User: The target is the DNA binding domain-containing protein annotated as a methylated-DNA-[protein]-cysteine S-methyltransferase: MVLHTDFAGIKTGTTMYIGSPGTIANYISRIPMGEVRSIERMRNELARKNEAQATCPVTTAIYLKVVAEVALSDLAEGKSSAQVVPFWRVIEPNSKIAKKLSCDSQVIEHYRLLERADPA

The starting nanobody is: ELQLVESGGGLVQAGGSLTVSCAASGRSIRNYDMGWSRQAPGKERELVAVITSKTTAKYADTVKGRFTISRDNAKNTLYLQMNSLKPEDTAMYYCAAYGIEETSKVYWGQGTQVTVSG

In silico complex, binder last:
Amino acid sequence: MVLHTDFAGIKTGTTMYIGSPGTIANYISRIPMGEVRSIERMRNELARKNEAQATCPVTTAIYLKVVAEVALSDLAEGKSSAQVVPFWRVIEPNSKIAKKLSCDSQVIEHYRLLERADPA
Amino acid sequence: ELQLVESGGGLVQAGGSLTVSCAASGRSIRNYDMGWSRQAPGKERELVAVITSKTTAKYADTVKGRFTISRDNAKNTLYLQMNSLKPEDTAMYYCAAYGIEETSKVYWGQGTQVTVSG
């Protein structure tokens, strides 16, 4: 998709990748346990992988929230943290998107701490 | 509904030890991940230790090597053994259970005060 007007700080003429919740879920699932990625890094890597100059920040945020809520639902159904999309590796505990999720902010901190390597 | 009540807090000298406990009622903690968080005056709440339902424990850097989290599912109780206490450990200590049934709701206790002097 090519922008015909400036949008969300992205200039006219920029090619933009518009993914899906599945694209976001696959990206997050490839993040190794114990590592994190910023939303900005995820957006940049998705754009590059799809031969685009940018990703849409609005749809990315919407799809990221959908992915996180599905993972929360899976956890509520009794799946382990190893069986769900590990959204805590992208979503920061006190971020704007974290505050919009249907979980206590400490849930993200909890899973991030659990995934840390044990110190000697 | 799961309820958590902390106890065992108090005043202790620097270098000392203290065990705080969290008695759960209304529901078994057997399938819950559990944790201890603390909040010092004027600071944000800090997660200090977690223990999974499978008894894997993890610690914040600020307490590792000094604190030990444990659980006794038969007594429905969570413990935090705190050794080599420092004045910086002074805080209200809160028990948490990480419930999944309400889309990752966290159940909190009322807290128990730990004060480290010296």

Where do they meet?

Expert: Every structure and binding outcome here is a computed prediction, with nothing measured experimentally. Numbering runs sequentially along each chain, not by an antibody scheme.

The site centres on a target helix bearing Gln106, Val107, Glu109, His110, Leu113 and Leu114, flanked by loops carrying Asp104, Arg116 and Asp118. The nanobody's CDR3 covers the Asp104 end and CDR2 covers the leucines, with CDR1 and the framework also making contact. Each step mutates the parent sequence, meaning the best nanobody so far.

User: In CDR3, Tyr98 rests against target Gln106 and His110. What does Tyr98Ser do?

Expert: It is expected to hurt. The variant has no reliable placement on the target, so its contacts are unknown. Serine is probably too small to cover the surface the ring occupies.

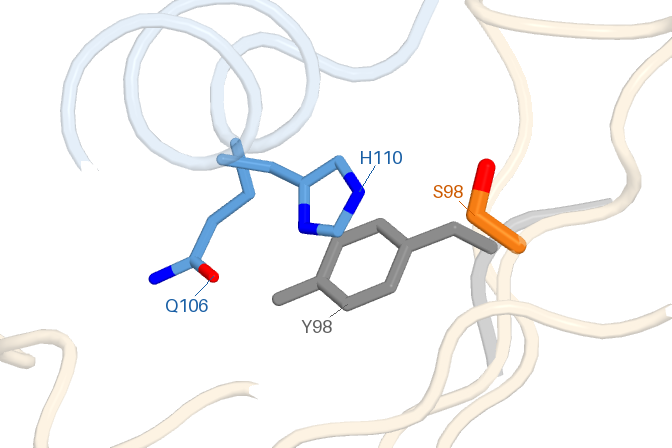
Tyr98Ser overlaid on the parent pose, with the old side chain gray, the new one orange, and target Gln106 and His110 blue. Dashes in these pictures mark polar contacts in a single prediction; the text follows the consensus of the predictions, so the two can differ.

User: Tyr59 in CDR2 only grazes target Leu113 and Arg116. How does Tyr59Ser fare?

Expert: Predicted binding is about the same, so the parent sequence stays. Serine grazes the same residues, suggesting the ring contributes little, although binder Trp108 loses its hydrogen bond to target Asp104.

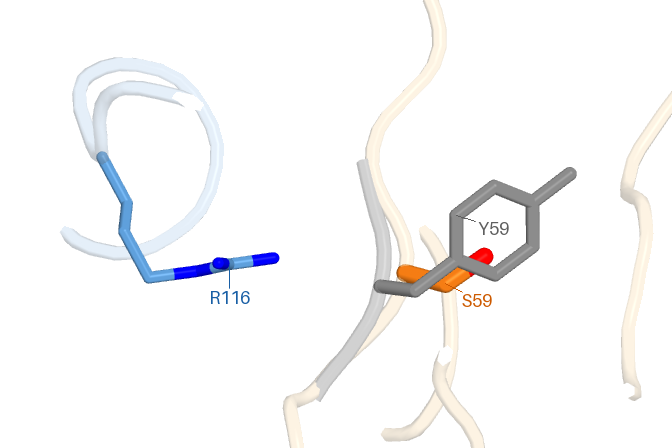
Tyr59Ser beside target Arg116.

User: What about Asp33Ser + Lys58Met + Ile100Met? Asp33 hydrogen-bonds to target His110, and Ile100 brushes Leu75 and Ala76. Lys58 lies against target Leu113, Leu114 and Asp118 and bonds to the Arg116 backbone.

Expert: Together they are expected to hurt, and no dependable complex emerges. Losing the hydrogen bonds of Asp33 and Lys58 could matter, but the three effects cannot be separated.

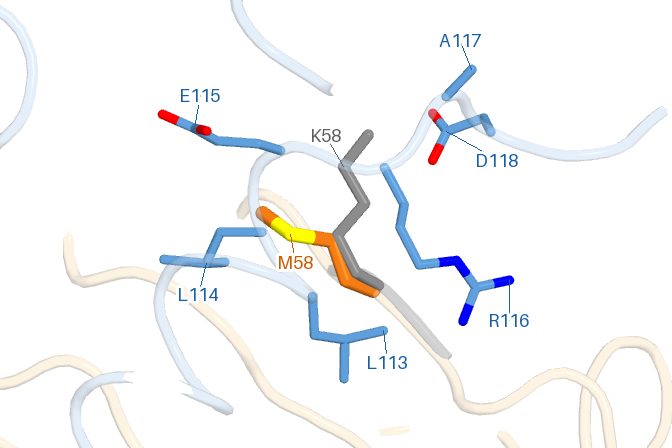
Lys58Met overlaid on the parent pose, near target Leu113, Leu114, Arg116 and Asp118.

User: Val106 in CDR3 sits against target Asp104. What happens with Val106Ala?

Expert: This mutation is expected to hurt, and it leaves the nanobody's position uncertain. Alanine may be too short to fill the space beside Asp104.

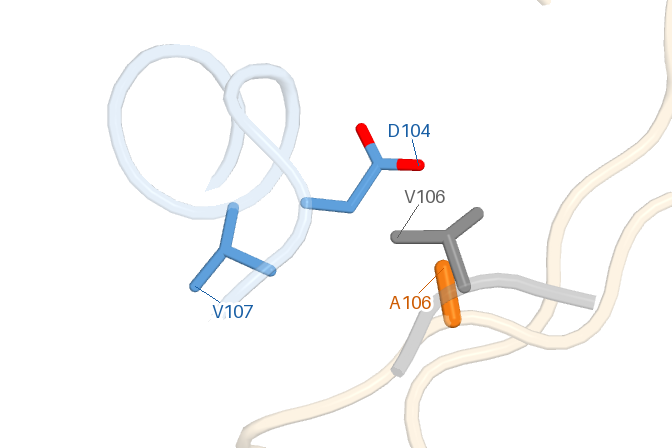
Val106Ala with target Asp104 and Val107.

User: Back at Tyr98, against target Gln106 and His110, what does Tyr98Phe do?

Expert: It is expected to help greatly and joins the parent sequence. Phenylalanine keeps both contacts. Elsewhere, binder Glu44 gains a salt bridge to target Lys99, and binder Ser104 forms a backbone-to-backbone hydrogen bond with target Asp104. Taken with the serine result, this suggests the site suits a ring but not a hydroxyl, which can be costly to bury.

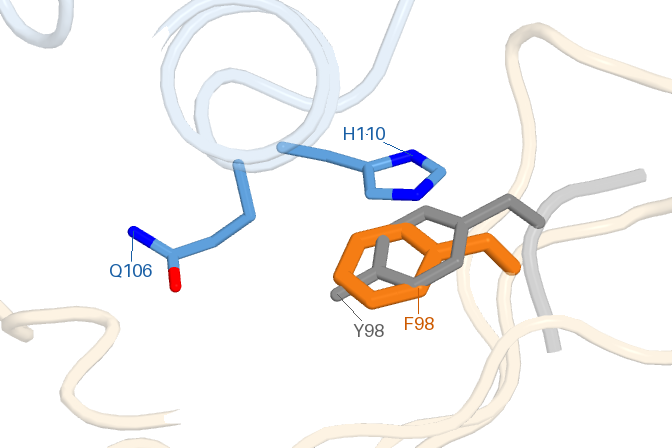
Tyr98Phe with target Gln106 and His110.

User: And Val106Lys, replacing the valine that touches target Asp104?

Expert: That is expected to hurt badly. Lysine keeps the contact and adds a salt bridge to Asp104, and some packing appears elsewhere. However, binder Glu44 loses its bridge, Leu47 its backbone hydrogen bond to target Glu109, and Ser104 its contact with target Cys103. Accommodating a long, charged side chain may cost more than the charge pair returns.

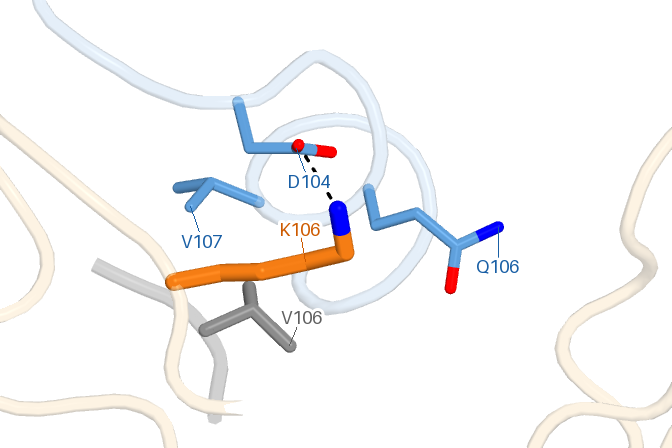
Val106Lys with target Asp104, Gln106 and Val107.

User: Thr56 in CDR2 has no consistent contact with the target. Does Thr56Arg matter?

Expert: It looks neutral and is not kept. The arginine only skims target Leu114, apparently too lightly to count.

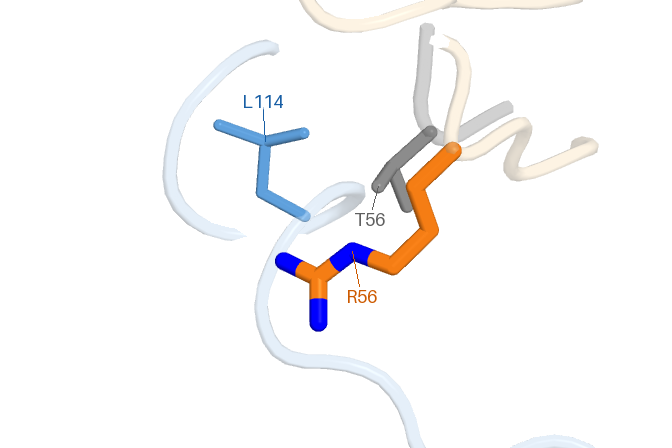
Thr56Arg near target Leu114.

User: Consider Thr52Ile + Phe98Asp + Ser104Met. Thr52 grazes target Leu114, and Phe98 covers Gln106 and His110. Ser104 touches target Cys103 and bonds to the backbones of Ser102 and Asp104.

Expert: The combination is expected to hurt severely, with no trustworthy pose. Trading the aromatic ring for a small, charged group is a plausible cause, though the other mutations may contribute.

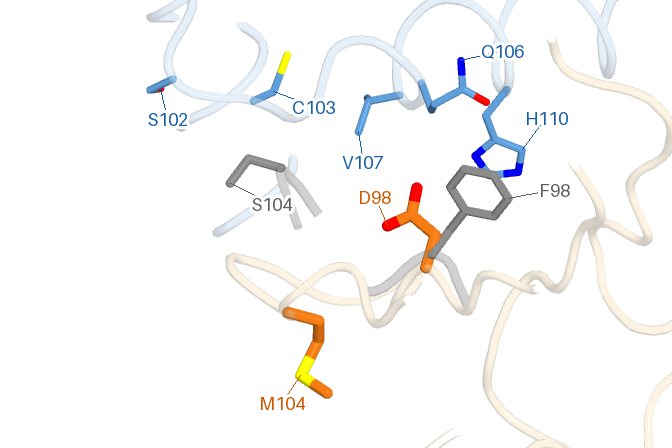
Ser104Met and Phe98Asp overlaid on the parent pose, near target Ser102, Cys103, Gln106 and His110.

User: How about Phe98Ser + Thr103Met + Ser104Ile? Phe98 and Ser104 have those same contacts, and Thr103 leans on target Leu75.

Expert: These are also expected to hurt a great deal. The binding geometry is unresolved. Removing the ring while enlarging two nearby CDR3 residues might leave a gap in one place and crowding in another.

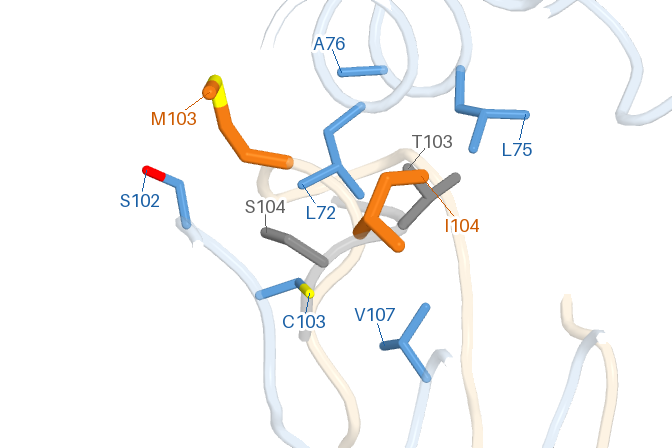
Ser104Ile and Thr103Met with target Leu75, Ala76, Cys103 and Val107.

User: What comes of Thr56Arg + Glu101Arg + Thr103Gly? Thr56 has no steady partner, Glu101 brushes target Ala76, and Thr103 rests on target Leu75.

Expert: This step is expected to help, and all three mutations carry forward. Arg56 hydrogen-bonds to the backbone of target Leu114. Arg101 bonds to the backbones of target Leu75 and Gly78 and lies against Gly78, while Gly103 makes only glancing contacts.

Binder Val50, Ile100 and Ser104 gain packing on target His110, Leu75 and Val107, respectively. The Glu44 bridge goes, as do Ser104's links to target Cys103 and Asp104. Arginine's ability to reach backbone carbonyls may explain the gain. Since Thr56Arg alone is neutral, the CDR3 mutations are probably involved, but neither is isolated.

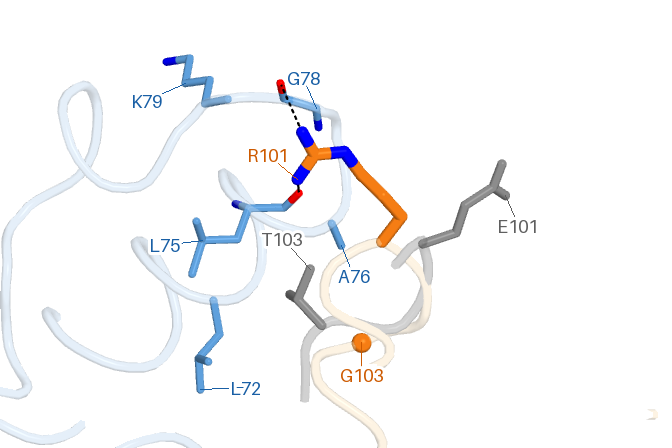
Glu101Arg and Thr103Gly with target Leu75, Ala76 and Gly78.

User: Binder Ser104 now sits against target Val107. What does Ser104Gly do?

Expert: Glycine is expected to help, so it enters the parent sequence. The backbone-to-backbone bond with target Asp104 returns, and binder Ile100 now reaches target Val107. Binder Val50 and Lys64 lose contact with target His110 and Pro119, respectively, and Arg101 loses its bond to Leu75. Having no side chain may let the loop settle closer.

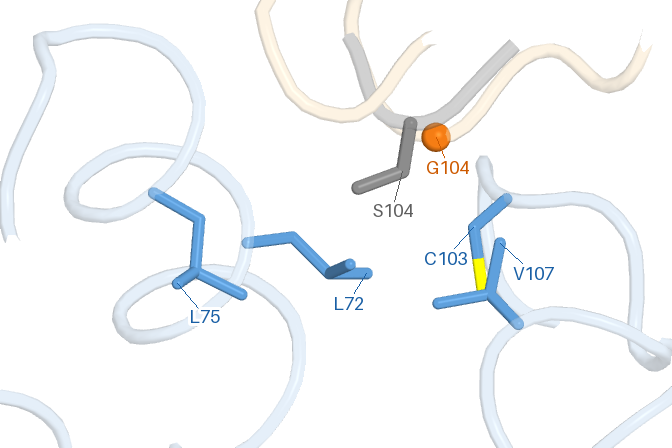
Ser104Gly with target Leu72, Leu75, Cys103 and Val107.

User: Lys54 in CDR2 makes no lasting target contact. What about Lys54Gly?

Expert: No real change is expected, and the parent sequence stands. Glycine makes no lasting contact either.

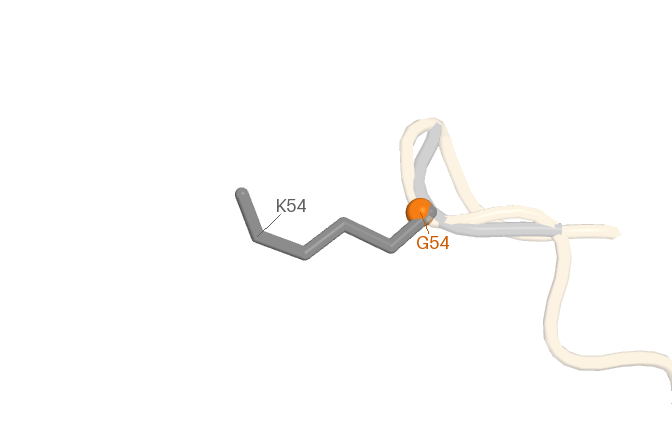
Lys54Gly, with no target residue close enough to draw.

User: Take Lys58Trp + Tyr59Trp + Arg101Asn. Lys58 lies across target Leu113 and Leu114, bonds to the Arg116 backbone and now forms a salt bridge with Asp118. Tyr59 grazes target Leu113 and Arg116, and Arg101 rests on Gly78.

Expert: The set is expected to hurt substantially. Trp58 keeps the leucine contacts and backbone bond, also bonds to Leu113 and reaches target Pro119, but has no salt bridge. Trp59 bonds through its backbone to target Arg116 and touches Ala120. Asn101 barely reaches the target, and binder Thr52 and Arg56 let go of Leu114. The losses seem to outweigh the added contacts, though no single mutation can be blamed.

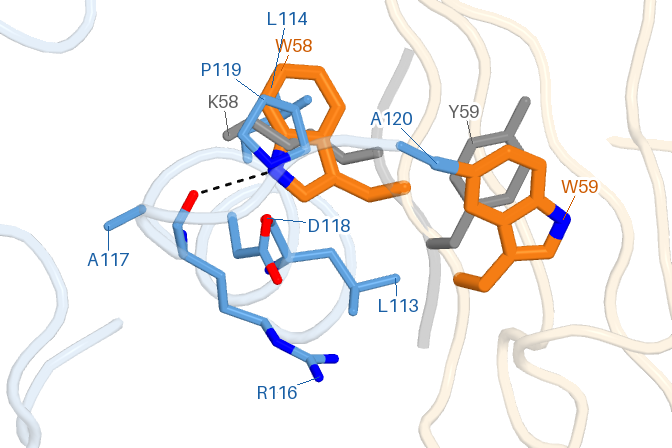
Lys58Trp and Tyr59Trp with target Leu113, Leu114, Arg116, Asp118 and Pro119.

User: And Lys58Phe + Ile100Asn + Val106Lys? Lys58 has the contacts just described, Ile100 nestles among target Leu75, Val107 and Tyr111, and Val106 touches target Asp104.

Expert: They are expected to hurt sharply, and the complex cannot be modelled with confidence. Val106Lys, already damaging in an earlier parent, might be enough. The others remove a charge pair and put a polar group in a hydrophobic patch.

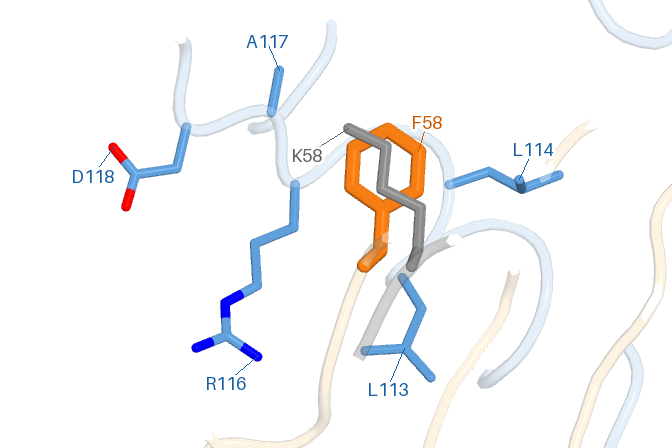
Lys58Phe with target Leu113, Leu114, Arg116 and Asp118.

User: Ala57 in CDR2 has no regular target partner. How does Ala57Thr do?

Expert: The prediction is essentially unchanged, so alanine stays. Threonine finds no partner either.

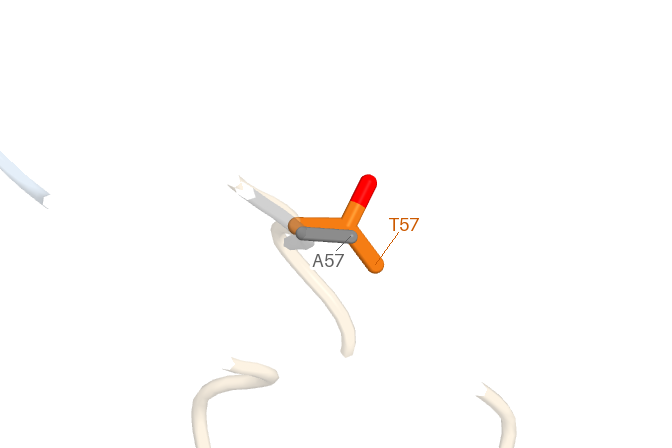
Ala57Thr, with no target residue within drawing range.

User: Lys105 in CDR3 lacks a stable target contact. What does Lys105Ile change?

Expert: It is expected to make little difference and is not adopted. Isoleucine also stays off the target, although the binder residues on either side engage it.

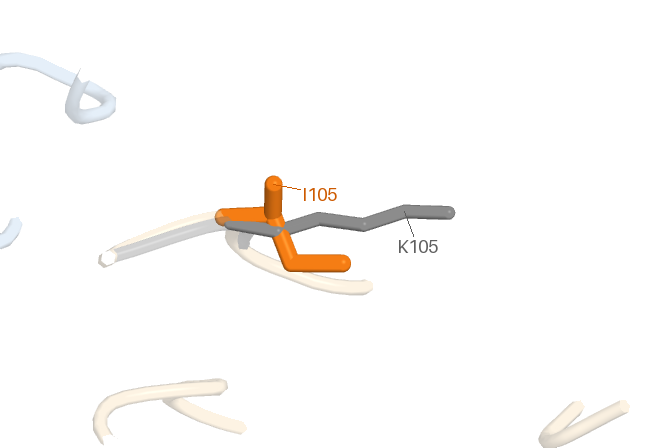
Lys105Ile, with no target residue near enough to show.

User: Arg101 lies against target Gly78. What happens with Arg101Pro?

Expert: Proline is expected to hurt considerably. It loses Gly78 and only brushes target Leu75 and Ala76. It probably lacks the necessary reach, and its rigid ring may also constrain CDR3.

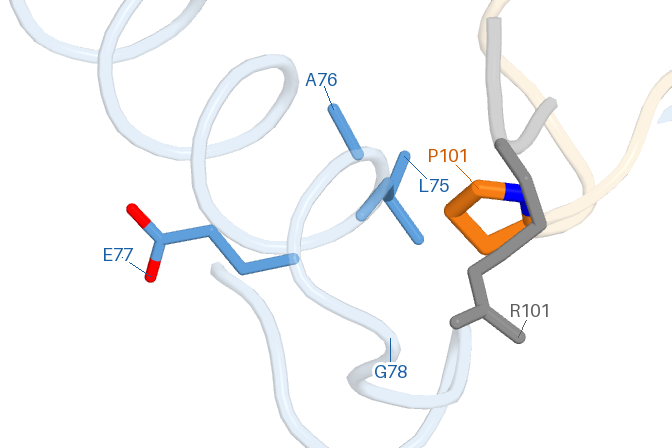
Arg101Pro with target Leu75, Ala76, Glu77 and Gly78.

User: What about Arg56Ser + Arg101Thr + Val106Ile? Arg56 bonds to the target's Leu114 backbone, Arg101 touches its Gly78, and Val106 its Asp104.

Expert: This step is expected to hurt. Ile106 extends its packing to target Gln106 and Val107, but Ser56 has no steady contact and Thr101 only skims Leu75 and Ala76. Binder Thr52 loses target Leu114, and Phe98 loses target Gln106. Shortening residue 101 would fit the earlier results, though its share is uncertain.

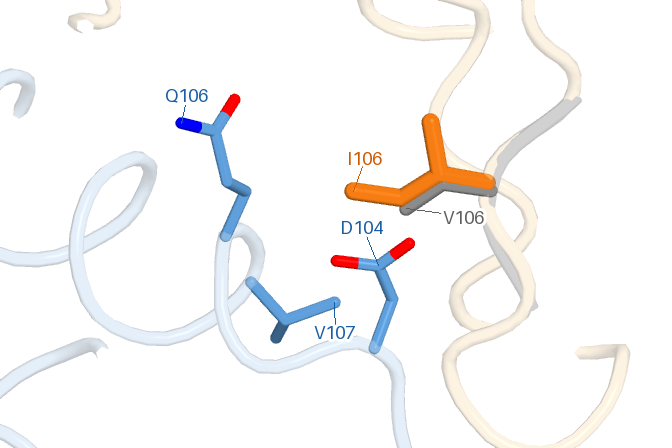
Val106Ile with target Asp104, Gln106 and Val107.

User: Which design ranks best overall?

Expert: The one carrying Thr56Arg + Tyr98Phe + Glu101Arg + Thr103Gly + Ser104Gly. Its interface is confidently modelled, and its predicted binding is far better than the starting nanobody's.

Its sequence is: ELQLVESGGGLVQAGGSLTVSCAASGRSIRNYDMGWSRQAPGKERELVAVITSKTRAKYADTVKGRFTISRDNAKNTLYLQMNSLKPEDTAMYYCAAFGIREGGKVYWGQGTQVTVSG

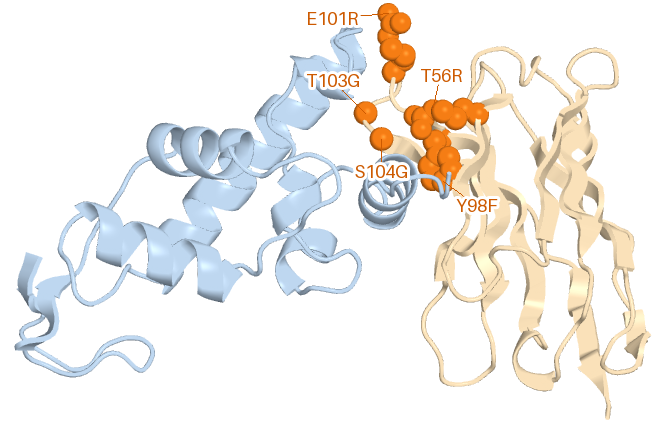
The final complex, with the target pale blue, the binder pale orange and side chains that differ from the start as orange spheres.

User: What does this target want from a binder?

Expert: In CDR3, the predictions most clearly favor phenylalanine at 98, over target Gln106, Val107 and His110. They also favor a long arginine at 101 reaching target Gly78, with glycine at 104 and a compact valine at 106 beside target Asp104. Ile100 covers a hydrophobic patch and Gly103 sits close by, but neither is tested alone.

Along the helix, binder Leu47, Val50 and Thr52 cover the target's Leu113 and Leu114 patch. Lys58 appears to suit this end by combining a greasy stem with a charge for target Asp118, though it changes only in combinations. Binder Asp33, Ser37, Asp61 and Trp108 supply polar links to target His110, Gln106, Arg116 and Asp104, respectively.

The predictions disfavor serine at binder position 98, proline at 101, and alanine or lysine at 106, even when lysine adds a salt bridge. They are largely indifferent to the single mutations tried at the peripheral positions 54, 56, 57, 59 and 105.